The target was arginine--tRNA ligase from an Anaerolineales bacterium.

Target sequence: MQYGHARIASIFRKAQEEGAALEGGDVSLLTHPSEITLVREMLRLREIVAHAAENLAPHYLTYYAQDLATAFHAFYRDCRVVSEDAALTAARLKLVKAAQITLANTLRLMGMSAPERM

Starting antibody Fv, with heavy (HC) and light (LC) chains each numbered sequentially: VH: QVHLVQSGSELKKPGASVKVSCKASGYTSTLPYAKWVRQAPGQGLEWMGWIDAGADQQAYAQGFTGRFVFSLDTSVDTAFLEISSLKTEDTGIYYCATLNPKSKPGKPNPSGPLLVWGRGTLVTVSS VL: QSVLTQPPSASGTPGQSVNISCSGSSSIIKDNLVYWYQQLPGTAPKLLIYRNSKRPSGVPDRFSGSKSDTSASLAISGLRSEDEADYYCATTDRNTDIELFGGGTKLTVL

The two are predicted to dock like this:
């Protein structure tokens, strides 16, 4: 989880150092299996939140955060985010931004369920 | 325009410590991030690592994981490099660099250089 | 031992062109983005080329970059005396976001 957070922050800073644009990302360009898996994990958040609330089981969010971080690591291992391909770079940066938001939301929800420790 | 003003030359003995400063000035009010580069006399450039105040993170290249400590004080827009237990092999010019605020992500066509560099600080370690 | 290998020197006369090479493994060159830096005597480094072949605003188009699987090249056309400098290639370690510099090439303009 800490590894995934650090990786995401460094990706945006590196993108700026490399002059890469974030705007205009076309997510239809994201066809790699690792990209698709990451998208699927992000879409599960709503279901996980509902399940955790229904069962009073905040540890489901912890397992989900681990699954999300694993999917992100696989994506980052398999896909170069910043590349010569400007259109793919913008699309991948959009994916990275969505993963950052999803992870931040997950961590915030975990802190609401265990405020003294998060 | 952002400018990085580095502290002046240092003459130290082996075993001492030194703290090099790198202050941002200009239109930017916050220094969020700094990179450090060493250049020994007559030698090439070595990236030492970076510190990111916004992410509360830092990383050091291999060979710089011990006696070298980065810090960043956003209240005075100043990055610091501290070197402890100085050795004669630490002699060199130490450069800091940061992102040019005009090159922010999400802007098409950056309007200037991607990095802004300090002019360097000579640290001489001599017995 | 530098992971990125550059010739220690290069030379040319005003008006000529010169190429400066940067060699490494595929995992360093092919799989990463290559950068080129110019260091004029007594000054901080200046970025000339990023993302293999792109120029920052303010860098003349007589500087160009290219790369293959195990090599990158900085081409300088229309040499001027002010181009006399040290030139460094670099790539980024994906895991640490820390650049690795080549050994540098001293360019002399005769």
């Amino acid at each position: 989880m800490q590894y995934g957070h650090a990786r995401i922050a460094s990706i945006f800073r590196k993108a700026q150092e490399e002059g890469a644009a974030l705007e205009g990302g076309d997510v239809s360009l994201l066809t790699h299996p690792s990209e698709i898996t990451l998208v699927r994990e992000m879409l599960r958040l709503r279901e996980i939140v509902a399940h955790a609330a229904e069962n009073l089981a905040p540890h489901y969010l912890t397992y989900y955060a681990q699954d999300l971080a694993t999917a992100f690591h696989a994506f980052y291992r398999d896909c170069r985010v910043v590349s010569e391909d400007a259109a793919l770079t913008a699309a991948r940066l959009k994916l990275v931004k969505a993963a950052q938001i999803t992870l931040a939301n997950t961590l915030r929800l975990m802190g609401m369920s265990a405020p003294e420790r998060m | 325009q952002v400018h990085l003003v580095q502290s002046g030359s240092e003459l130290k003995k082996p075993g001492a410590s030194v703290k090099v400063s790198c202050k941002a000035s200009g239109y930017t009010s916050t220094l969020p991030y700094a990179k450090w580069v060493r250049q020994a006399p007559g030698q090439g450039l070595e990236w030492m690592g970076w510190i990111d105040a916004g992410a509360d993170q830092q990383a050091y290249a291999q060979g710089f994981t011990g006696r070298f400590v980065f810090s960043l004080d956003t209240s005075v827009d100043t990055a610091f490099l501290e070197i402890s237990s100085l050795k004669t092999e630490d002699t060199g010019i130490y450069y800091c660099a940061t992102l040019n605020p005009k090159s922010k992500p999400g802007k098409p066509n950056p309007s200037g250089p991607l990095l802004v560099w300090g002019r360097g600080t000579l640290v001489t370690v001599s017995s | 031992q530098s992971v990125l290998t550059q010739p220690p020197s290069a030379s040319g006369t005003p008006g000529q062109s010169v190429n400066i090479s940067c060699s490494g493994s595929s995992s360093i060159i092919k799989d990463n983005l290559v950068y080129w830096y110019q260091q004029l005597p007594g000054t901080a480094p200046k970025l000339l080329i990023y993302r293999n072949s792109k120029r920052p605003s303010g860098v003349p188009d007589r500087f160009s970059g290219s790369k293959s699987d195990t090599s990158a090249s900085l081409a300088i056309s229309g040499l001027r005396s002010e181009d006399e400098a040290d030139y460094y290639c670099a790539t980024t370690d994906r895991n640490t976001d820390i650049e690795l510099f080549g050994g540098g090439t001293k360019l002399t303009v005769l």

All structures and binding effects were predicted by evaluating modelled interfaces, not measured.

Step 1 introduced HC S103Y and LC R94D/D97E into the starting design, the first incumbent. HC S103 grazed target Q16 (residues without a chain label are the target's). LC R94 hydrogen-bonded to the backbone of Y76 and C79 beside R80, and LC D97 formed a salt bridge with K14. The combination was predicted to be harmful. It could not be docked reliably, so any benefit of putting an acid near R80 went unseen.

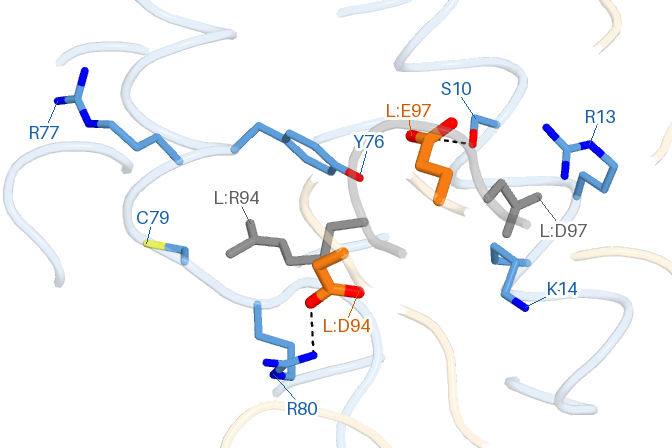
LC R94D/D97E near target K14, Y76, C79 and R80, with old side chains gray, new ones orange and target residues blue. Each close-up shows one of several predicted models, with close polar atoms joined by dashes; some don't hold up in repeat predictions, and the text doesn't count them.

Step 2 paired HC Y33F with LC Y50D. HC Y33 lay against R13 and E17, hydrogen-bonding to the latter, while LC Y50 rested on E18. This pair was predicted to be harmful and gave no dependable complex. Losing the HC Y33 hydroxyl and bringing an acid toward E18 were both plausible costs.

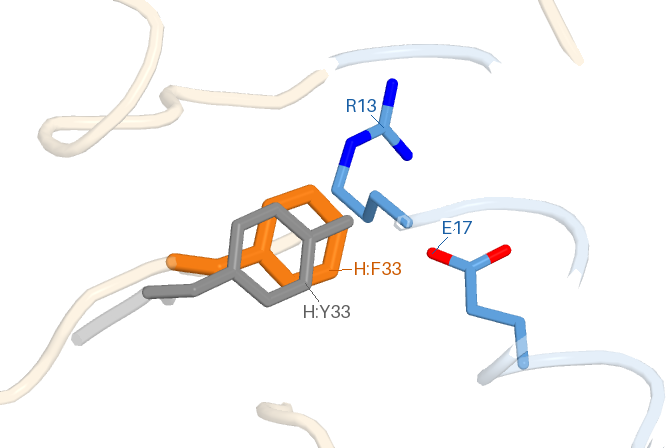
HC Y33F beside target R13 and E17.

Step 3 combined HC Y33F with HC K104R, at a lysine that only brushed Q16. The prediction was again harmful, with the binding mode unresolved. Two failures with different partners cast suspicion on phenylalanine, which offers no polar group to this charged patch.

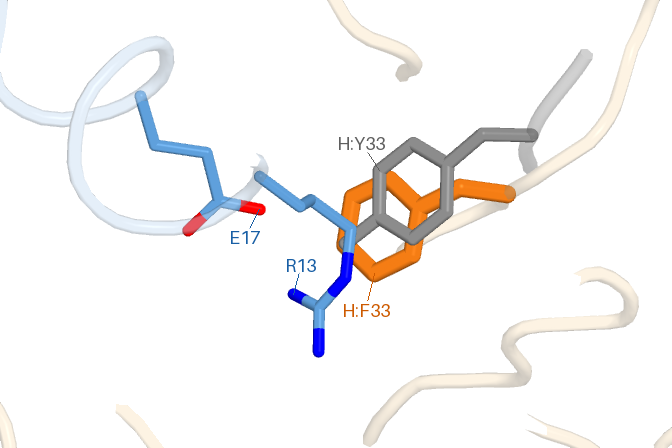
HC Y33F with target R13 and E17.

In step 4, HC Y33L replaced the same tyrosine, and LC L33W enlarged a leucine touching V82 and S83. The mutations were predicted to be harmful, and no trustworthy structure emerged. Leucine lacked both ring and hydroxyl, while tryptophan may have crowded the target loop.

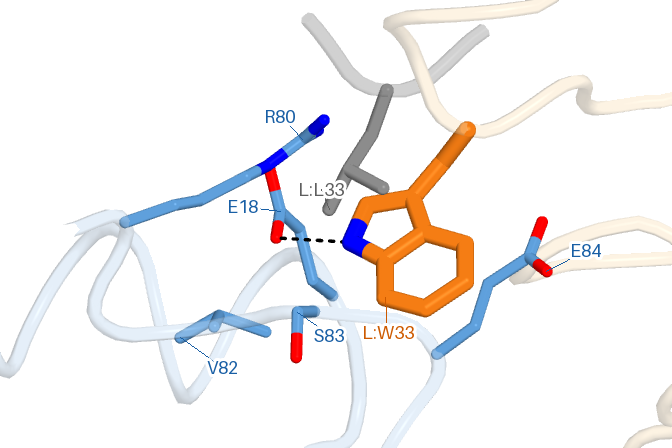
LC L33W near target V82, S83 and E84.

Step 5 tested HC Y33W, over R13 and E17, with LC E99D, at a glutamate in slight contact with K14. Predicted to be helpful, this variant became the incumbent. HC W33 kept the R13 contact but gave up the bond to E17, and LC D99 formed a salt bridge with K14, despite lying near E17. The third HC loop also gained contacts with F12, Q16 and L22. The new charge pair or the broader ring may have outweighed the lost bond.

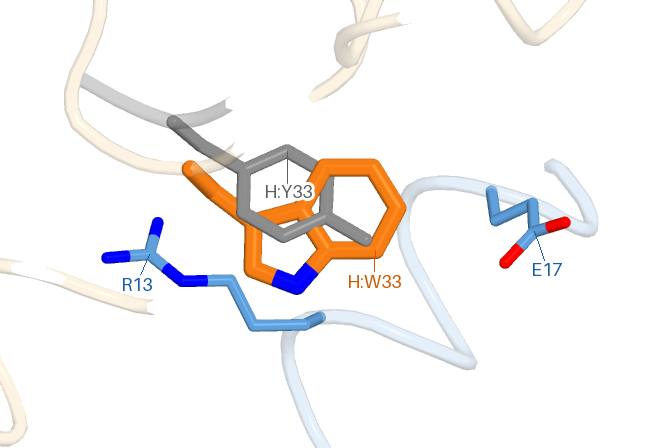
HC Y33W beside target R13 and E17.

Step 6 made HC W33Q and LC R94Y. The tryptophan covered R13, and the arginine bonded to the Y76 backbone while resting against the similarly charged R80. The result was predicted to be harmful. HC Q33 hydrogen-bonded to E17 and LC Y94 to the backbone of Y76, C79 and V81, but bonds elsewhere to L22 and K14 disappeared. Local gains apparently failed to repay those losses or the removal of the large ring.

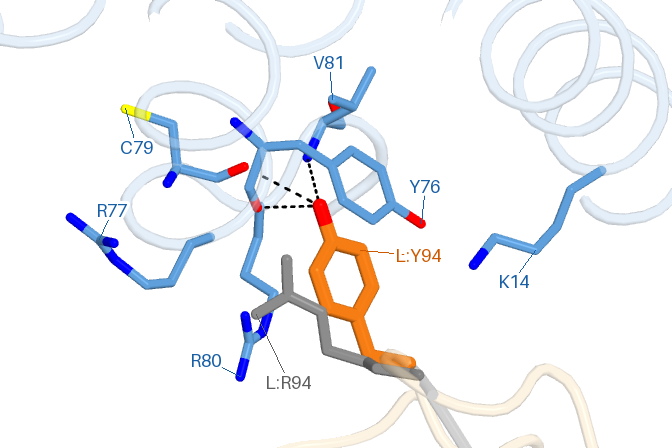
LC R94Y among target Y76, C79, R80 and V81.

Step 7 brought together HC L114T and LC R51F. HC L114 touched E17 and E18, while LC R51 lay along E18 and bonded to the S83 backbone. These mutations were predicted to be very harmful, leaving the antibody's placement uncertain. Phenylalanine removed a positive charge and hydrogen-bond donor from an acidic neighbourhood, a likely contributor.

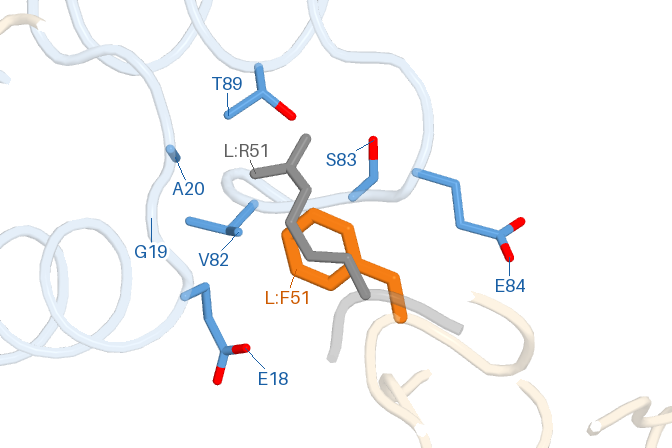
LC R51F near target E18, S83 and E84.

Step 8 tried HC K35E/P105W. The lysine formed a salt bridge with E17, although close to K14, and the proline nestled against F12 and Q16. The changes were predicted to be very harmful, and no reliable arrangement was found. Charge reversal probably set one acid against another at E17, and tryptophan may have overfilled the proline's space.

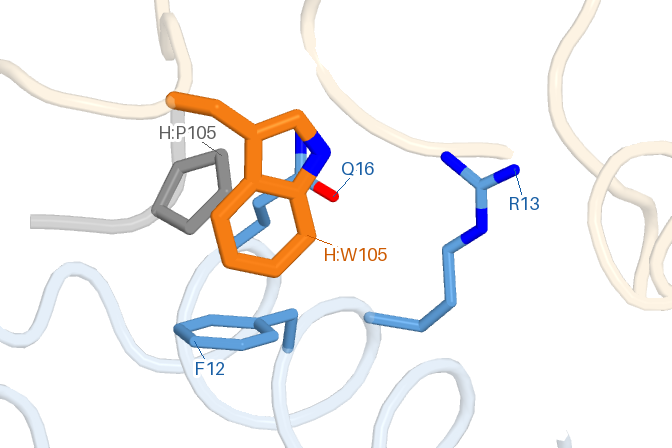
HC P105W near target F12, R13 and Q16, with the variant laid onto the earlier design's pose.

Step 9 introduced LC R94E/D97I. LC R94 still contacted Y76 and R80, while LC D97 now formed a salt bridge with R7 and a hydrogen bond with Y76. The prediction was very harmful, without a credible complex. Isoleucine could make neither polar interaction, and an acid near R80 again failed to rescue a variant.

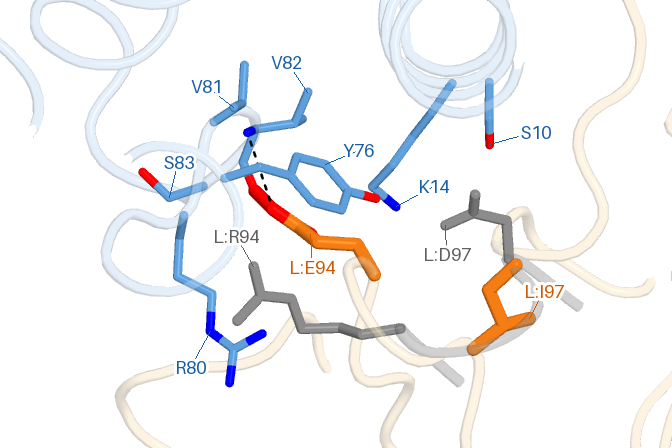
LC R94E/D97I near target K14, Y76 and R80.

Step 10 enlarged two residues through HC A55I/L115Y. The alanine skimmed A9, and the leucine leaned on E17. This pair was predicted to be very harmful. Crowding against the target helix was possible, but the docking was too uncertain to show a cause.

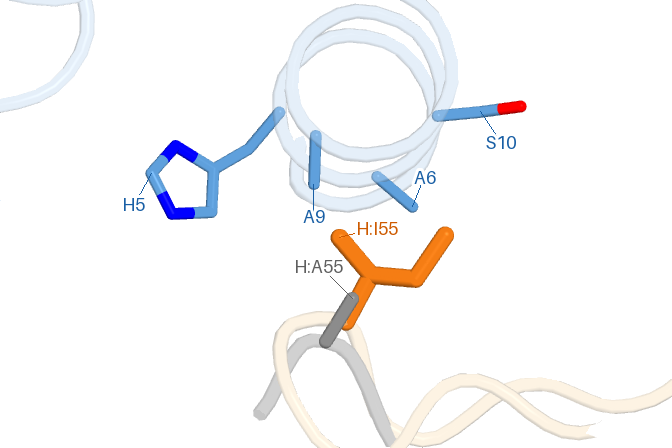
HC A55I near target A6, A9 and S10, with the variant laid onto the earlier design's pose.

Step 11 made HC P108G/L114R, replacing a proline against A21 and a leucine against E17 and E18. The pair was predicted to be very helpful and became the incumbent. HC G108 and HC R114 formed backbone-to-backbone hydrogen bonds with E23 and E17, respectively. HC R114 and HC P105 touched G19, and HC W33 bonded to Q16, although some earlier contacts were lost. Glycine's flexibility and free amide may have let the loop settle along the target. Arginine suited the acidic surroundings but showed no salt bridge.

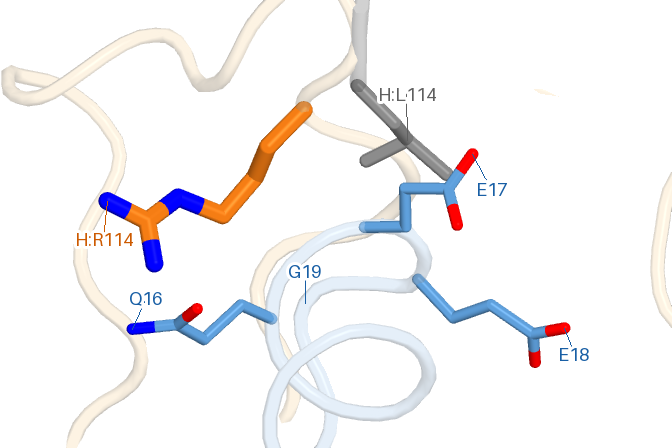
HC L114R beside target Q16, E17, E18 and G19.

Step 12 combined HC K35R/S111R with LC N52I. HC K35 paired with E17, HC S111 bonded to G19 through the backbone, and LC N52 hydrogen-bonded to E84. The set was predicted to be very harmful and yielded no settled structure. Isoleucine could not preserve the E84 bond, and either arginine may have been too bulky.

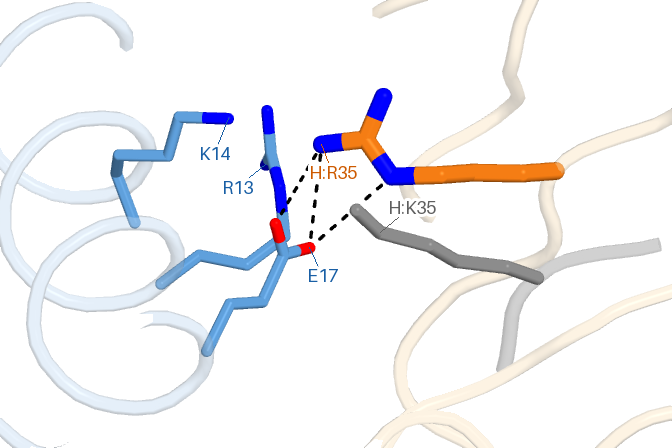
HC K35R near target R13, K14 and E17.

In step 13, HC L99F/G108V altered a leucine touching Q16 and the glycine bonded to E23. The outcome was predicted to be very harmful. HC F99 still touched Q16, but HC V108 exchanged the E23 bond for contact with A21, and HC P105 lost G19, A20 and A21. The branched valine probably disturbed the loop's fit.

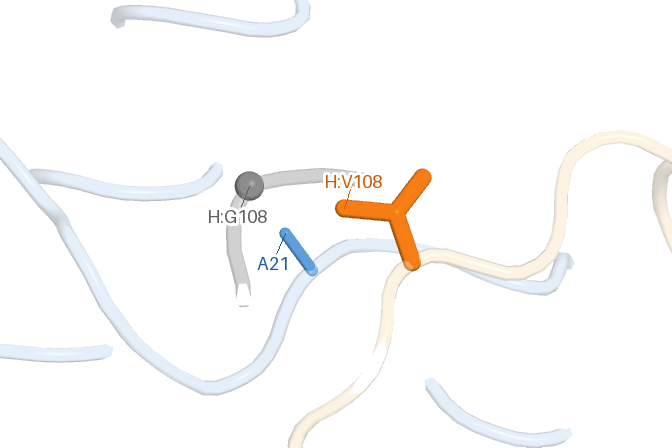
HC G108V beside target A21, with the old binder laid onto the new pose.

Step 14 tested HC W33Y/G112E with LC V34I. HC W33 covered R13 and E17 and bonded to Q16, HC G112 grazed E18 and G19, and LC V34 had no consistent target contact. The combination was predicted to be helpful and took over as incumbent. The restored tyrosine hydrogen-bonded to E17, while the other two positions remained peripheral. LC Y35 gained a bond to K14, and HC K35 added contact with E17 without its former closeness to K14. Better polar pairing may explain the gain, though no single mutation could be credited.

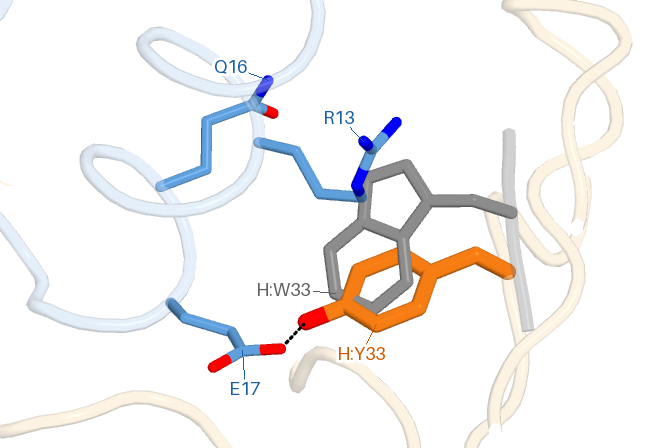
HC W33Y beside target R13, Q16 and E17.

Step 15 introduced HC G108P/P113V and LC D99E. HC G108 bonded to E23, HC P113 lightly touched E17 through G19, and LC D99 no longer made lasting contact. These mutations were predicted to be very harmful. HC P108 touched A21 in place of the E23 bond, HC V113 made no stable contact, and LC E99 approached the similarly charged E17. HC P105 also lost G19 and A20, echoing step 13 and suggesting that the loop's fit depended on glycine.

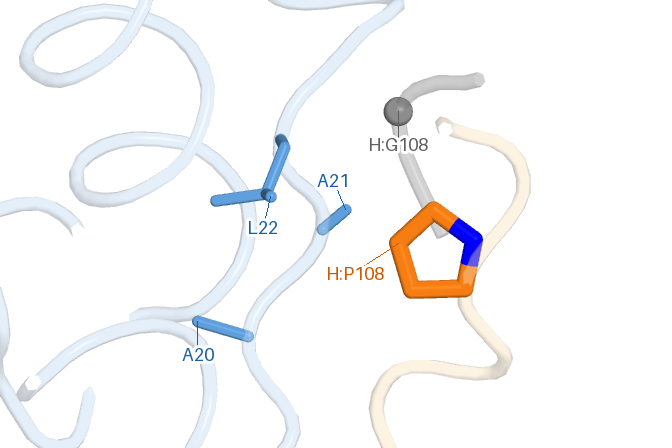
HC G108P near target A20, A21 and L22, with the old binder laid onto the new pose.

Step 16 joined HC Y33L with LC D31M/R51G. HC Y33 bonded to E17, while LC D31 and LC R51 formed salt bridges with R80 and E18, respectively. The set was predicted to be harmful. HC L33 touched only R13, LC M31 merely rested on R80, and LC G51 scarcely reached E18 or E84. Losing these polar interactions was the likely cost.

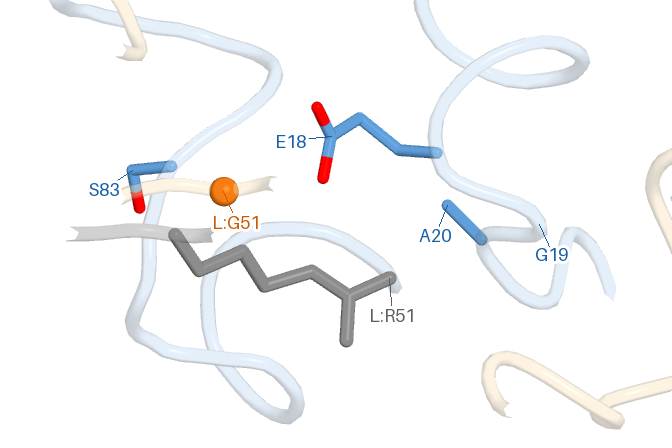
LC R51G near target E18, G19, A20 and S83.

The best design came from step 14. It differed from the start by HC P108G/G112E/L114R and LC V34I/E99D, and was predicted to bind far better.

Final sequence: VH: QVHLVQSGSELKKPGASVKVSCKASGYTSTLPYAKWVRQAPGQGLEWMGWIDAGADQQAYAQGFTGRFVFSLDTSVDTAFLEISSLKTEDTGIYYCATLNPKSKPGKGNPSEPRLVWGRGTLVTVSS VL: QSVLTQPPSASGTPGQSVNISCSGSSSIIKDNLIYWYQQLPGTAPKLLIYRNSKRPSGVPDRFSGSKSDTSASLAISGLRSEDEADYYCATTDRNTDIDLFGGGTKLTVL

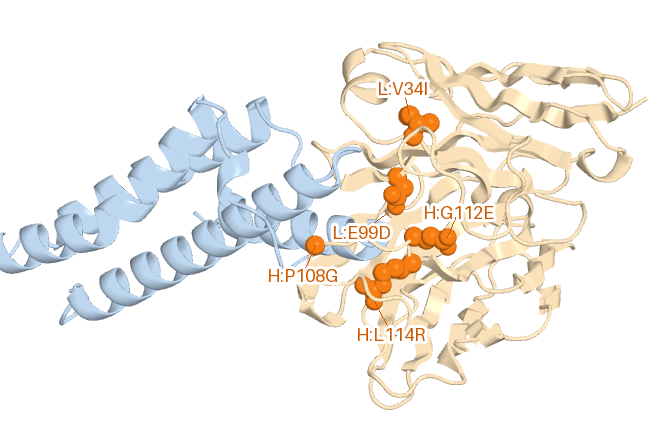
The final complex, with the target pale blue, the binder pale orange and side chains that differ from the start as orange spheres.

The predictions favored a binder that answered the charges along the target's R7 to E18 helix: aspartates at HC 52 for R13 and LC 97 for R7, lysine at HC 35 for E17, and arginine at LC 51 for E18. HC 33 suited a large aromatic residue with a hydrogen-bond donor, tyrosine or tryptophan, alongside HC W50 against R13. LC Y35 bonded to both K14 and E18.

From E17 to G24, the modelled interface relied on backbone pairing and close fit, with glycine at HC 108, proline at HC 105, serine at HC 111 and arginine at HC 114. Between Y76 and E84, it used LC D31 for R80, LC N52 for E84, and LC R94 for backbone bonds despite the neighbouring positive charge.

Because mutations were always tested together, individual preferences remained inferences. Overall, the predictions argued against replacing polar partners with hydrophobic residues, reversing the charge at HC 35 or LC 94, adding bulk against the helix, and restricting the backbone at HC 108.